User: The target is a Sua5/YciO/YrdC/YwlC family protein from Moraxella sp. Tifton1.

Target sequence: MQTLYLHPQNPQPRLLKQIANALNDAQLIIYPTQMGYAILSHMNAKNNLHKISTIHQIINTTHHTLLCRSLSEAAQYADINNQQFKIIKNQSNDIARFILSPTKQTPKYLNTKNAIGIHITNHPLTNALIDLLETPVVIHELHHEIIDTTTTYEIQENLSQHIDILVDAGTINPSPLSTKNLIE

Starting minibinder: SQTKAELKKDMADYQRILANLEKEIQAILDKMKAGTATQDDLDYLDFLLKLYAYQVMLYEEAKAAYQ

A model of the two together, with the target as the first chain:
């Protein structure tokens, strides 16, 4: 596992490019997000799901979740009607995952029983990365009750054999991601 | 790679999606003309216009691949 030290306020452009290239090469990355440190995978890297399954005990998710920069980006991969749009928009200040029906553009391996999770973020470090990728990423939350994710020490101790790159941006308090099912 | 039959089905599906988006967009434009559009209507219109542009791109890509 390689460790990269990313500045939380002034992220180094060359490191962001290296991280984006690693995601494009289907590498698994731990990265600072609005929820704290989380595992990121390229949306098209279906074989990473096997690697994730070997560490399922420390991952806190039941649905595959796409991390998107906007409702418009999310709408490429999830069907969003007028009522769902209003609900998501009115809850834009919440740290939430919305369960929605996938579109044809959603990779099939991410579709679990005709459902996909969408998280809309405006977190500066995540936006900077997704801007370089020009595609959403798959996010897997770490189970903060099982490992301490406020620093990278326990992340490195428990995940170093499973993750290709650890992006360390210092101390980050985890914030829980709520789940709201909007499928009728 | 997709077959011609798959591309033709996708083109029809995208046309159906575009037609539905056009109806939703027009309904908001009619509210604006009547002076009854809310801020929620305007925010949804902005979203629909971006989604429409994306769906046109998908249709044109399928059409190009079919030809």
């Amino acid at each position: 596992m390689q460790t990269l030290y990313l500045h939380p306020q002034n992220p180094q452009p060359r490191l962001l490019k290296q991280i984006a290239n690693a995601l494009n090469d289907a590498q698994l990355i731990i990265y600072p997000t609005q929820m704290g440190y989380a595992i990121l995978s390229h949306m098209n890297a279906k074989n990473n799901l096997h690697k994730i399954s070997t560490i399922h005990q420390i991952i806190n998710t039941t649905h595959h979740t796409l991390l998107c920069r906007s409702l418009s980006e999310a709408a490429q991969y999830a069907d969003i009607n007028n009522q769902q749009f209003k609900i998501i928009k009115n809850q834009s200040n919440d740290i939430a995952r919305f369960i929605l029906s996938p579109t044809k553009q959603t990779p099939k391996y991410l579709n679990t029983k005709n459902a996909i999770g969408i998280h809309i973020t405006n977190h500066p470090l995540t936006n900077a990365l997704i801007d370089l990728l020009e595609t959403p990423v798959v996010i897997h939350e770490l189970h903060h009750e099982i490992i301490d994710t406020t620093t990278t020490y326990e992340i490195q101790e428990n995940l170093s054999q499973h993750i290709d790159i650890l992006v360390d941006a210092g101390t980050i308090n985890p914030s829980p991601l709520s789940t709201k099912n909007l499928i009728e | 790679s997709q077959t011609k039959a798959e591309l033709k089905k996708d083109m029809a599906d995208y046309q159906r999606i575009l037609a539905n988006l056009e109806k939703e967009i027009q309904a908001i434009l009619d509210k604006m003309k009547a002076g009854t559009a809310t801020q929620d209507d305007l925010d949804y219109l902005d979203f629909l216009l971006k989604l429409y542009a994306y769906q046109v791109m998908l249709y044109e890509e399928a059409k190009a691949a079919y030809q």

Reply: All structures and outcomes here come from predictions, not from measurements of binding.

User: What does Y54F do to the starting binder?

Reply: It ranks worse, so the starting design remains the template. On the binder's second helix, Tyr54 rests against target Gln76. The swap removes only a hydroxyl, but the variant cannot be placed reliably, leaving the cause unclear.

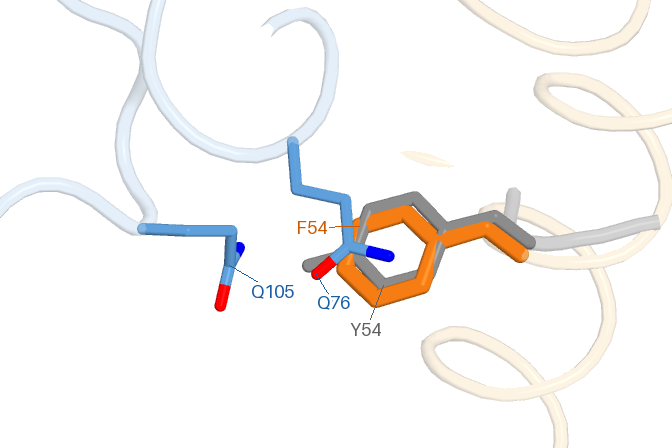
Y54F near target Gln76 and Gln105, with the old side chain gray, the new one orange and target residues blue. These views use one predicted model apiece and draw its polar contacts as dashes; the description keeps to bonds found in a majority of the models.

User: What about Y44N with F47N?

Reply: Predicted binding is reduced. On helix 2, Tyr44 lies against target Asn81, Asn82 and Phe85 and hydrogen-bonds to the Asn82 backbone. Binder Phe47 covers target Leu71, Ser72, Ala75, Ile80 and Phe85. Small, polar asparagines probably cannot replace that packing, and no dependable complex emerges.

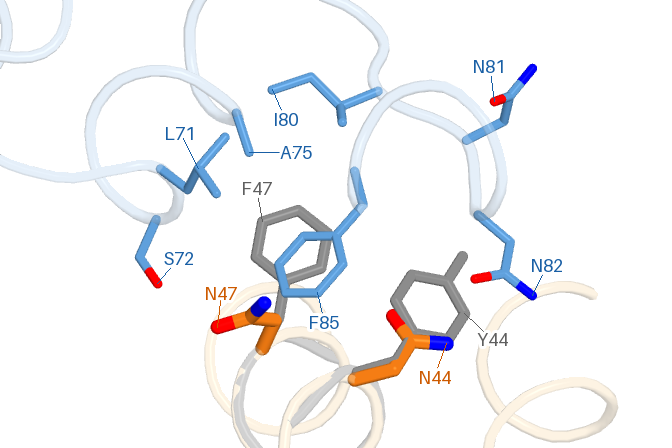
F47N and Y44N overlaid on the template's pose, with target Leu71, Asn82 and Phe85.

User: And M57K?

Reply: This variant ranks far better and becomes the template. Neither methionine nor lysine at this helix 2 position keeps a steady hold on the target, so the contacts do not explain the gain.

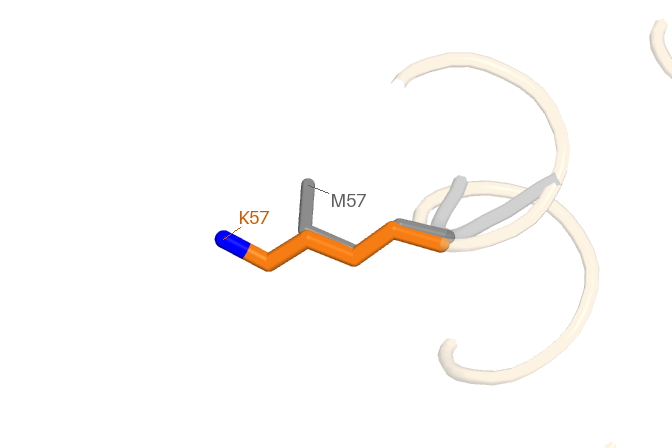
M57K, with no target residue close enough to draw.

User: How do Y54F and Q55N fare together?

Reply: The modelled interaction gets stronger, and both swaps carry forward. Where Tyr54 met target Gln76, Phe54 also reaches Gln105, and binder Leu51 gains contact with target Ala75. Position 55 has no stable contact before or after. Since Y54F alone ranks worse in the starting design, its effect may depend on Lys57 or Asn55, or the gain may come from Q55N.

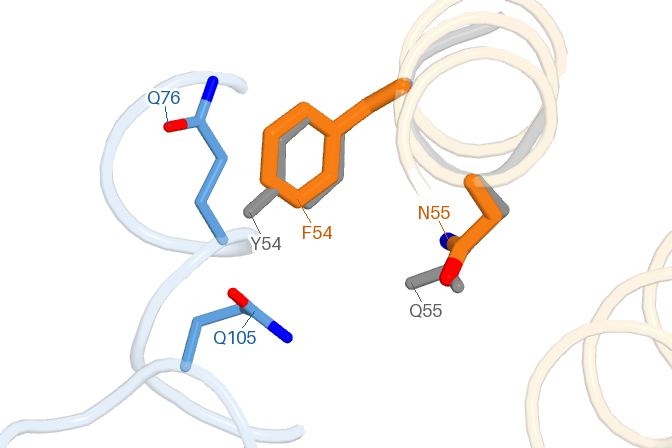
Y54F and Q55N, with target Gln76 and Gln105.

User: What happens with D10K and F47R?

Reply: Predicted binding is sharply reduced, with no trustworthy placement. Asp10, on helix 1, forms a salt bridge with target Lys104, which a lysine would be expected to repel. Arginine at 47 brings charge to a largely nonpolar patch. Either could be responsible.

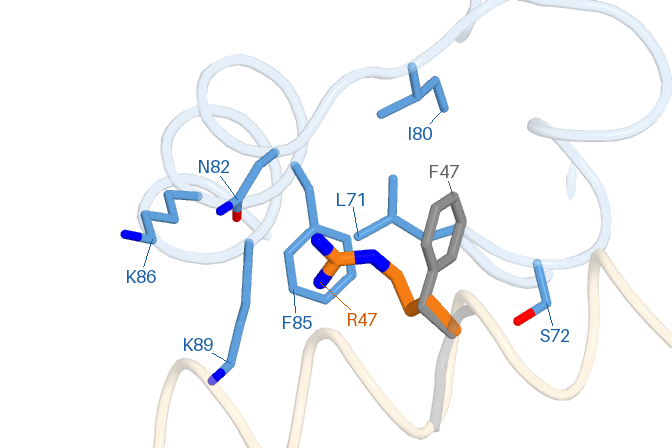
F47R overlaid on the template's pose, near target Leu71, Ile80, Phe85 and Lys89.

User: And A27P with Y44Q?

Reply: The pair ranks far worse, and its binding geometry is uncertain. Ala27 has no lasting target contact, but proline may disrupt helix 1. Glutamine at 44 removes the ring that lies against target Asn81, Asn82 and Phe85. The two effects cannot be separated.

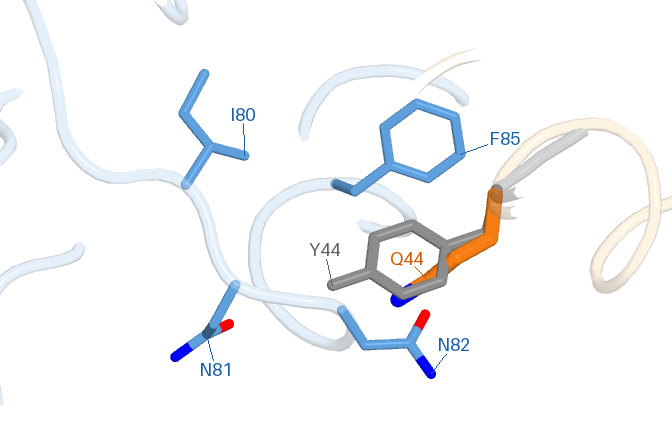
Y44Q overlaid on the template's pose, with target Ile80, Asn81, Asn82 and Phe85.

User: What about D10Y and L51E?

Reply: They are predicted to impair binding severely. Tyrosine gives up the charge that pairs Asp10 with target Lys104, while glutamate puts a charge where Leu51 meets the methyl group of target Ala75. Both are plausible costs, though the variant's own contacts are unresolved.

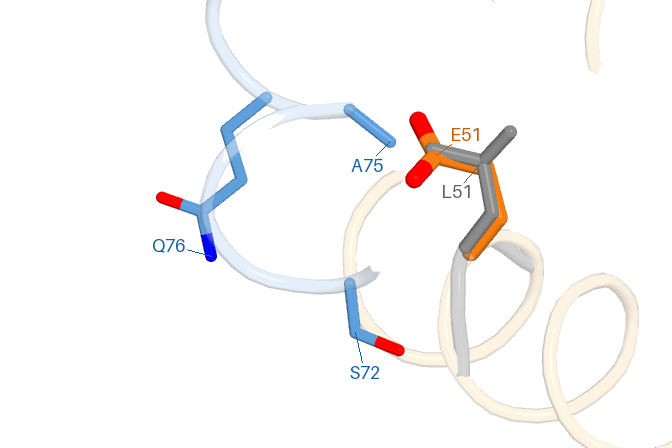
L51E overlaid on the template's pose, with target Ser72, Ala75 and Gln76.

User: What does T36K do?

Reply: Predicted binding is essentially unchanged, and the template keeps Thr36. This loop position has no persistent target contact with either side chain, which fits the outcome.

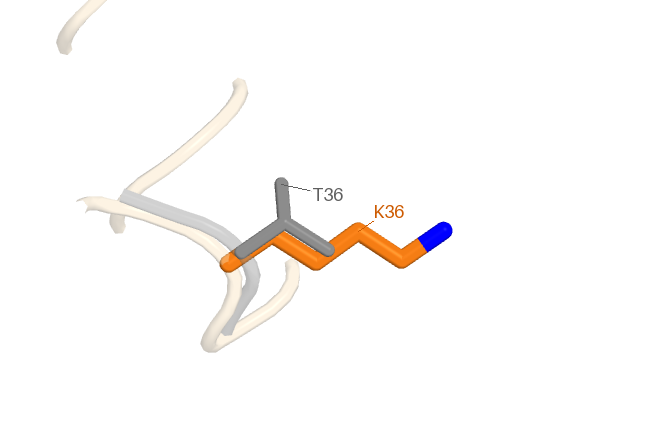
T36K, with no target residue within drawing range.

User: How about D13Y with F47Y?

Reply: The modelled interaction gets much weaker, with no reliable arrangement of the partners. Replacing Asp13 on helix 1 removes a salt bridge to target Lys104. Tyrosine at 47 adds a hydroxyl that may be costly to bury near target Leu71 and Ile80, but neither swap is tested alone.

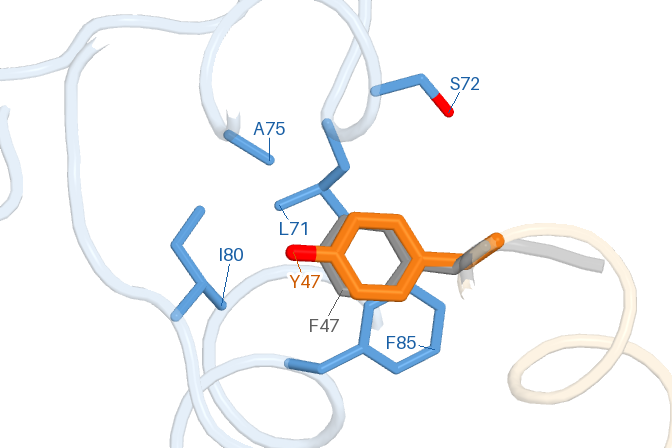
F47Y among target Leu71, Ser72, Ala75, Ile80 and Phe85.

User: And F54N?

Reply: It ranks far worse and cannot be positioned with confidence. Phe54 spans target Gln76 and Gln105. Although glutamines are polar, their methylene groups and flat amides offer a ring somewhere to rest, and asparagine is probably too small to substitute.

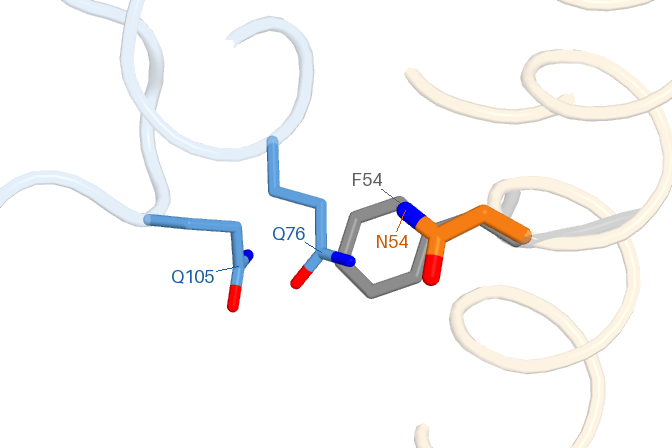
F54N beside target Gln76 and Gln105.

User: What comes of A19S with F54Y?

Reply: Predicted binding is greatly reduced. Tyr54 keeps target Gln76 but loses Gln105, while position 19 on helix 1 makes no steady contact either way. The lost packing may matter, though serine could also make the helix less stable.

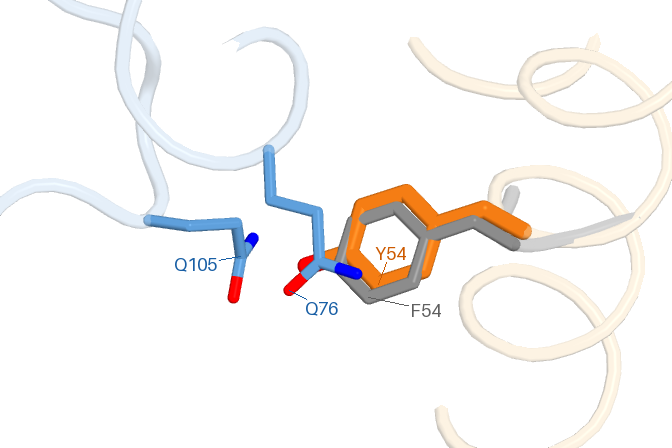
F54Y beside target Gln76 and Gln105.

User: What about F47M and L58V?

Reply: Together they are predicted to improve binding, and this variant becomes the template. Met47 keeps the ring's contacts with target Leu71, Ser72, Ala75 and Phe85, losing Ile80. Further along helix 2, Val58 only grazes target Gln105, which Leu58 sat against. New contacts join binder Ile17 to target Lys104, binder Asp40 to target Lys86, and binder Leu51 to target Gln76. Flexible methionine and smaller valine may let the helices settle differently, but neither earns the credit alone.

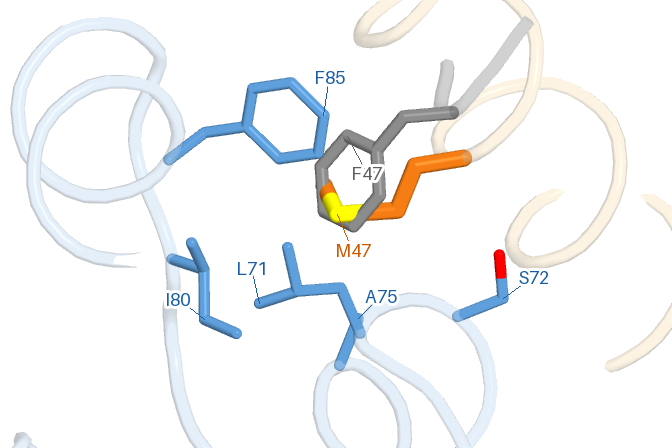
F47M among target Leu71, Ser72, Ala75, Ile80 and Phe85.

User: And D40W with F54L?

Reply: This variant ranks far worse. On helix 2, Trp40 still touches target Lys86 and adds Asn90, but forfeits aspartate's salt bridge to Lys89. Binder Leu54 retains target Gln76 without Gln105, and binder Ile17 loses target Lys104. The added contact apparently cannot offset these losses.

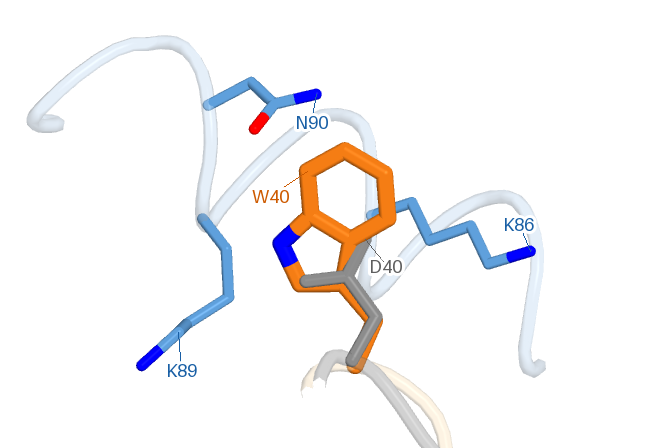
D40W with target Lys86, Lys89 and Asn90.

User: How do M47F and F54Y fare?

Reply: The modelled interaction becomes far weaker. Phe47 regains target Ile80, and Tyr54 keeps both target Gln76 and Gln105, so losing Gln105 cannot be a general explanation for the F54Y variants. Elsewhere, binder Ile17 and Leu51 lose target Lys104 and Gln76, respectively, suggesting a poorer overall fit.

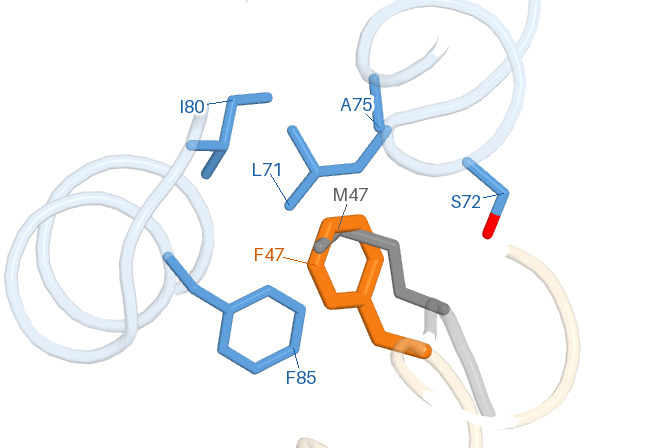
M47F among target Leu71, Ser72, Ala75, Ile80 and Phe85.

User: What does I17F do?

Reply: It is predicted to impair binding. Ile17 on helix 1 leans on target Lys104, whereas Phe17 finds no consistent partner, perhaps because its ring fits poorly there. Binder Val58 gains packing against target Gln105, evidently without compensating.

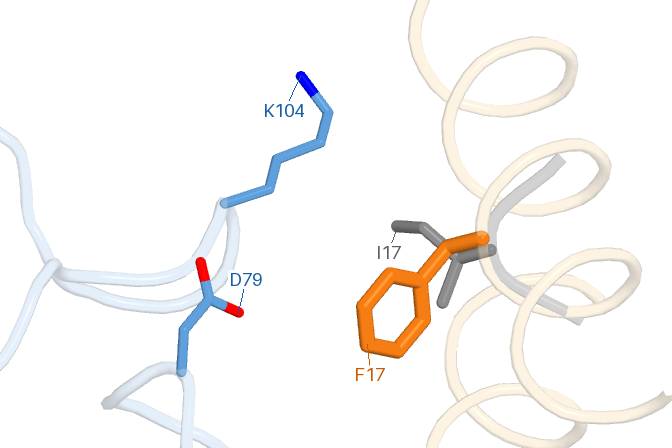
I17F with target Asp79 and Lys104.

User: Which design ranks best overall?

Reply: The template carrying F47M, Y54F, Q55N, M57K and L58V. It ranks far better than the start, and its interface is predicted with confidence.

Final sequence: SQTKAELKKDMADYQRILANLEKEIQAILDKMKAGTATQDDLDYLDMLLKLYAFNVKVYEEAKAAYQ

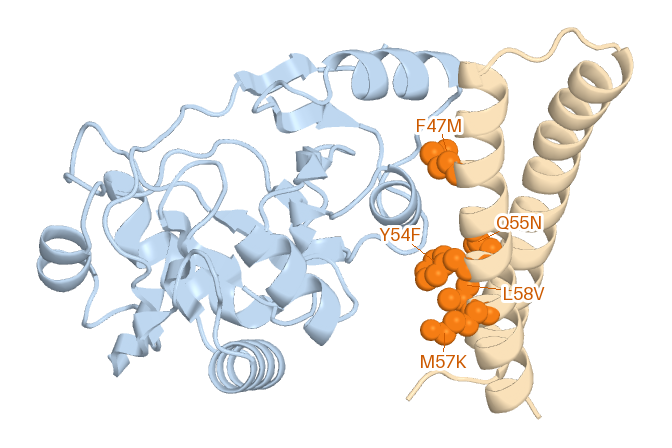
The final complex, with the target pale blue, the binder pale orange and side chains that differ from the start as orange spheres.

User: What does this target want from a binder?

Reply: The predictions favor nonpolar and aromatic packing along helix 2, flanked by acidic residues. Binder Tyr44 supplies a ring against target Phe85 and a hydrogen bond to the Asn82 backbone. Binder Met47 and Leu51 cover the patch around target Leu71, Ala75 and Phe85. Once Lys57 and Asn55 are present, phenylalanine is the favored residue tried at 54, across target Gln76 and Gln105. Lys57 itself is favored without an evident contact.

On the flanks, binder Asp10 and Asp13 pair with target Lys104, which also rests against binder Tyr14 and Ile17, while binder Asp40 and Asp43 pair with target Lys89.

The predictions disfavor asparagine at 54 and phenylalanine at 17. With less certainty, because the swaps come in pairs, they also argue against proline within helix 1, removing the acids at 10, 13 or 40, replacing the ring at 44 with an amide, and putting polar or charged groups at 47 or 51.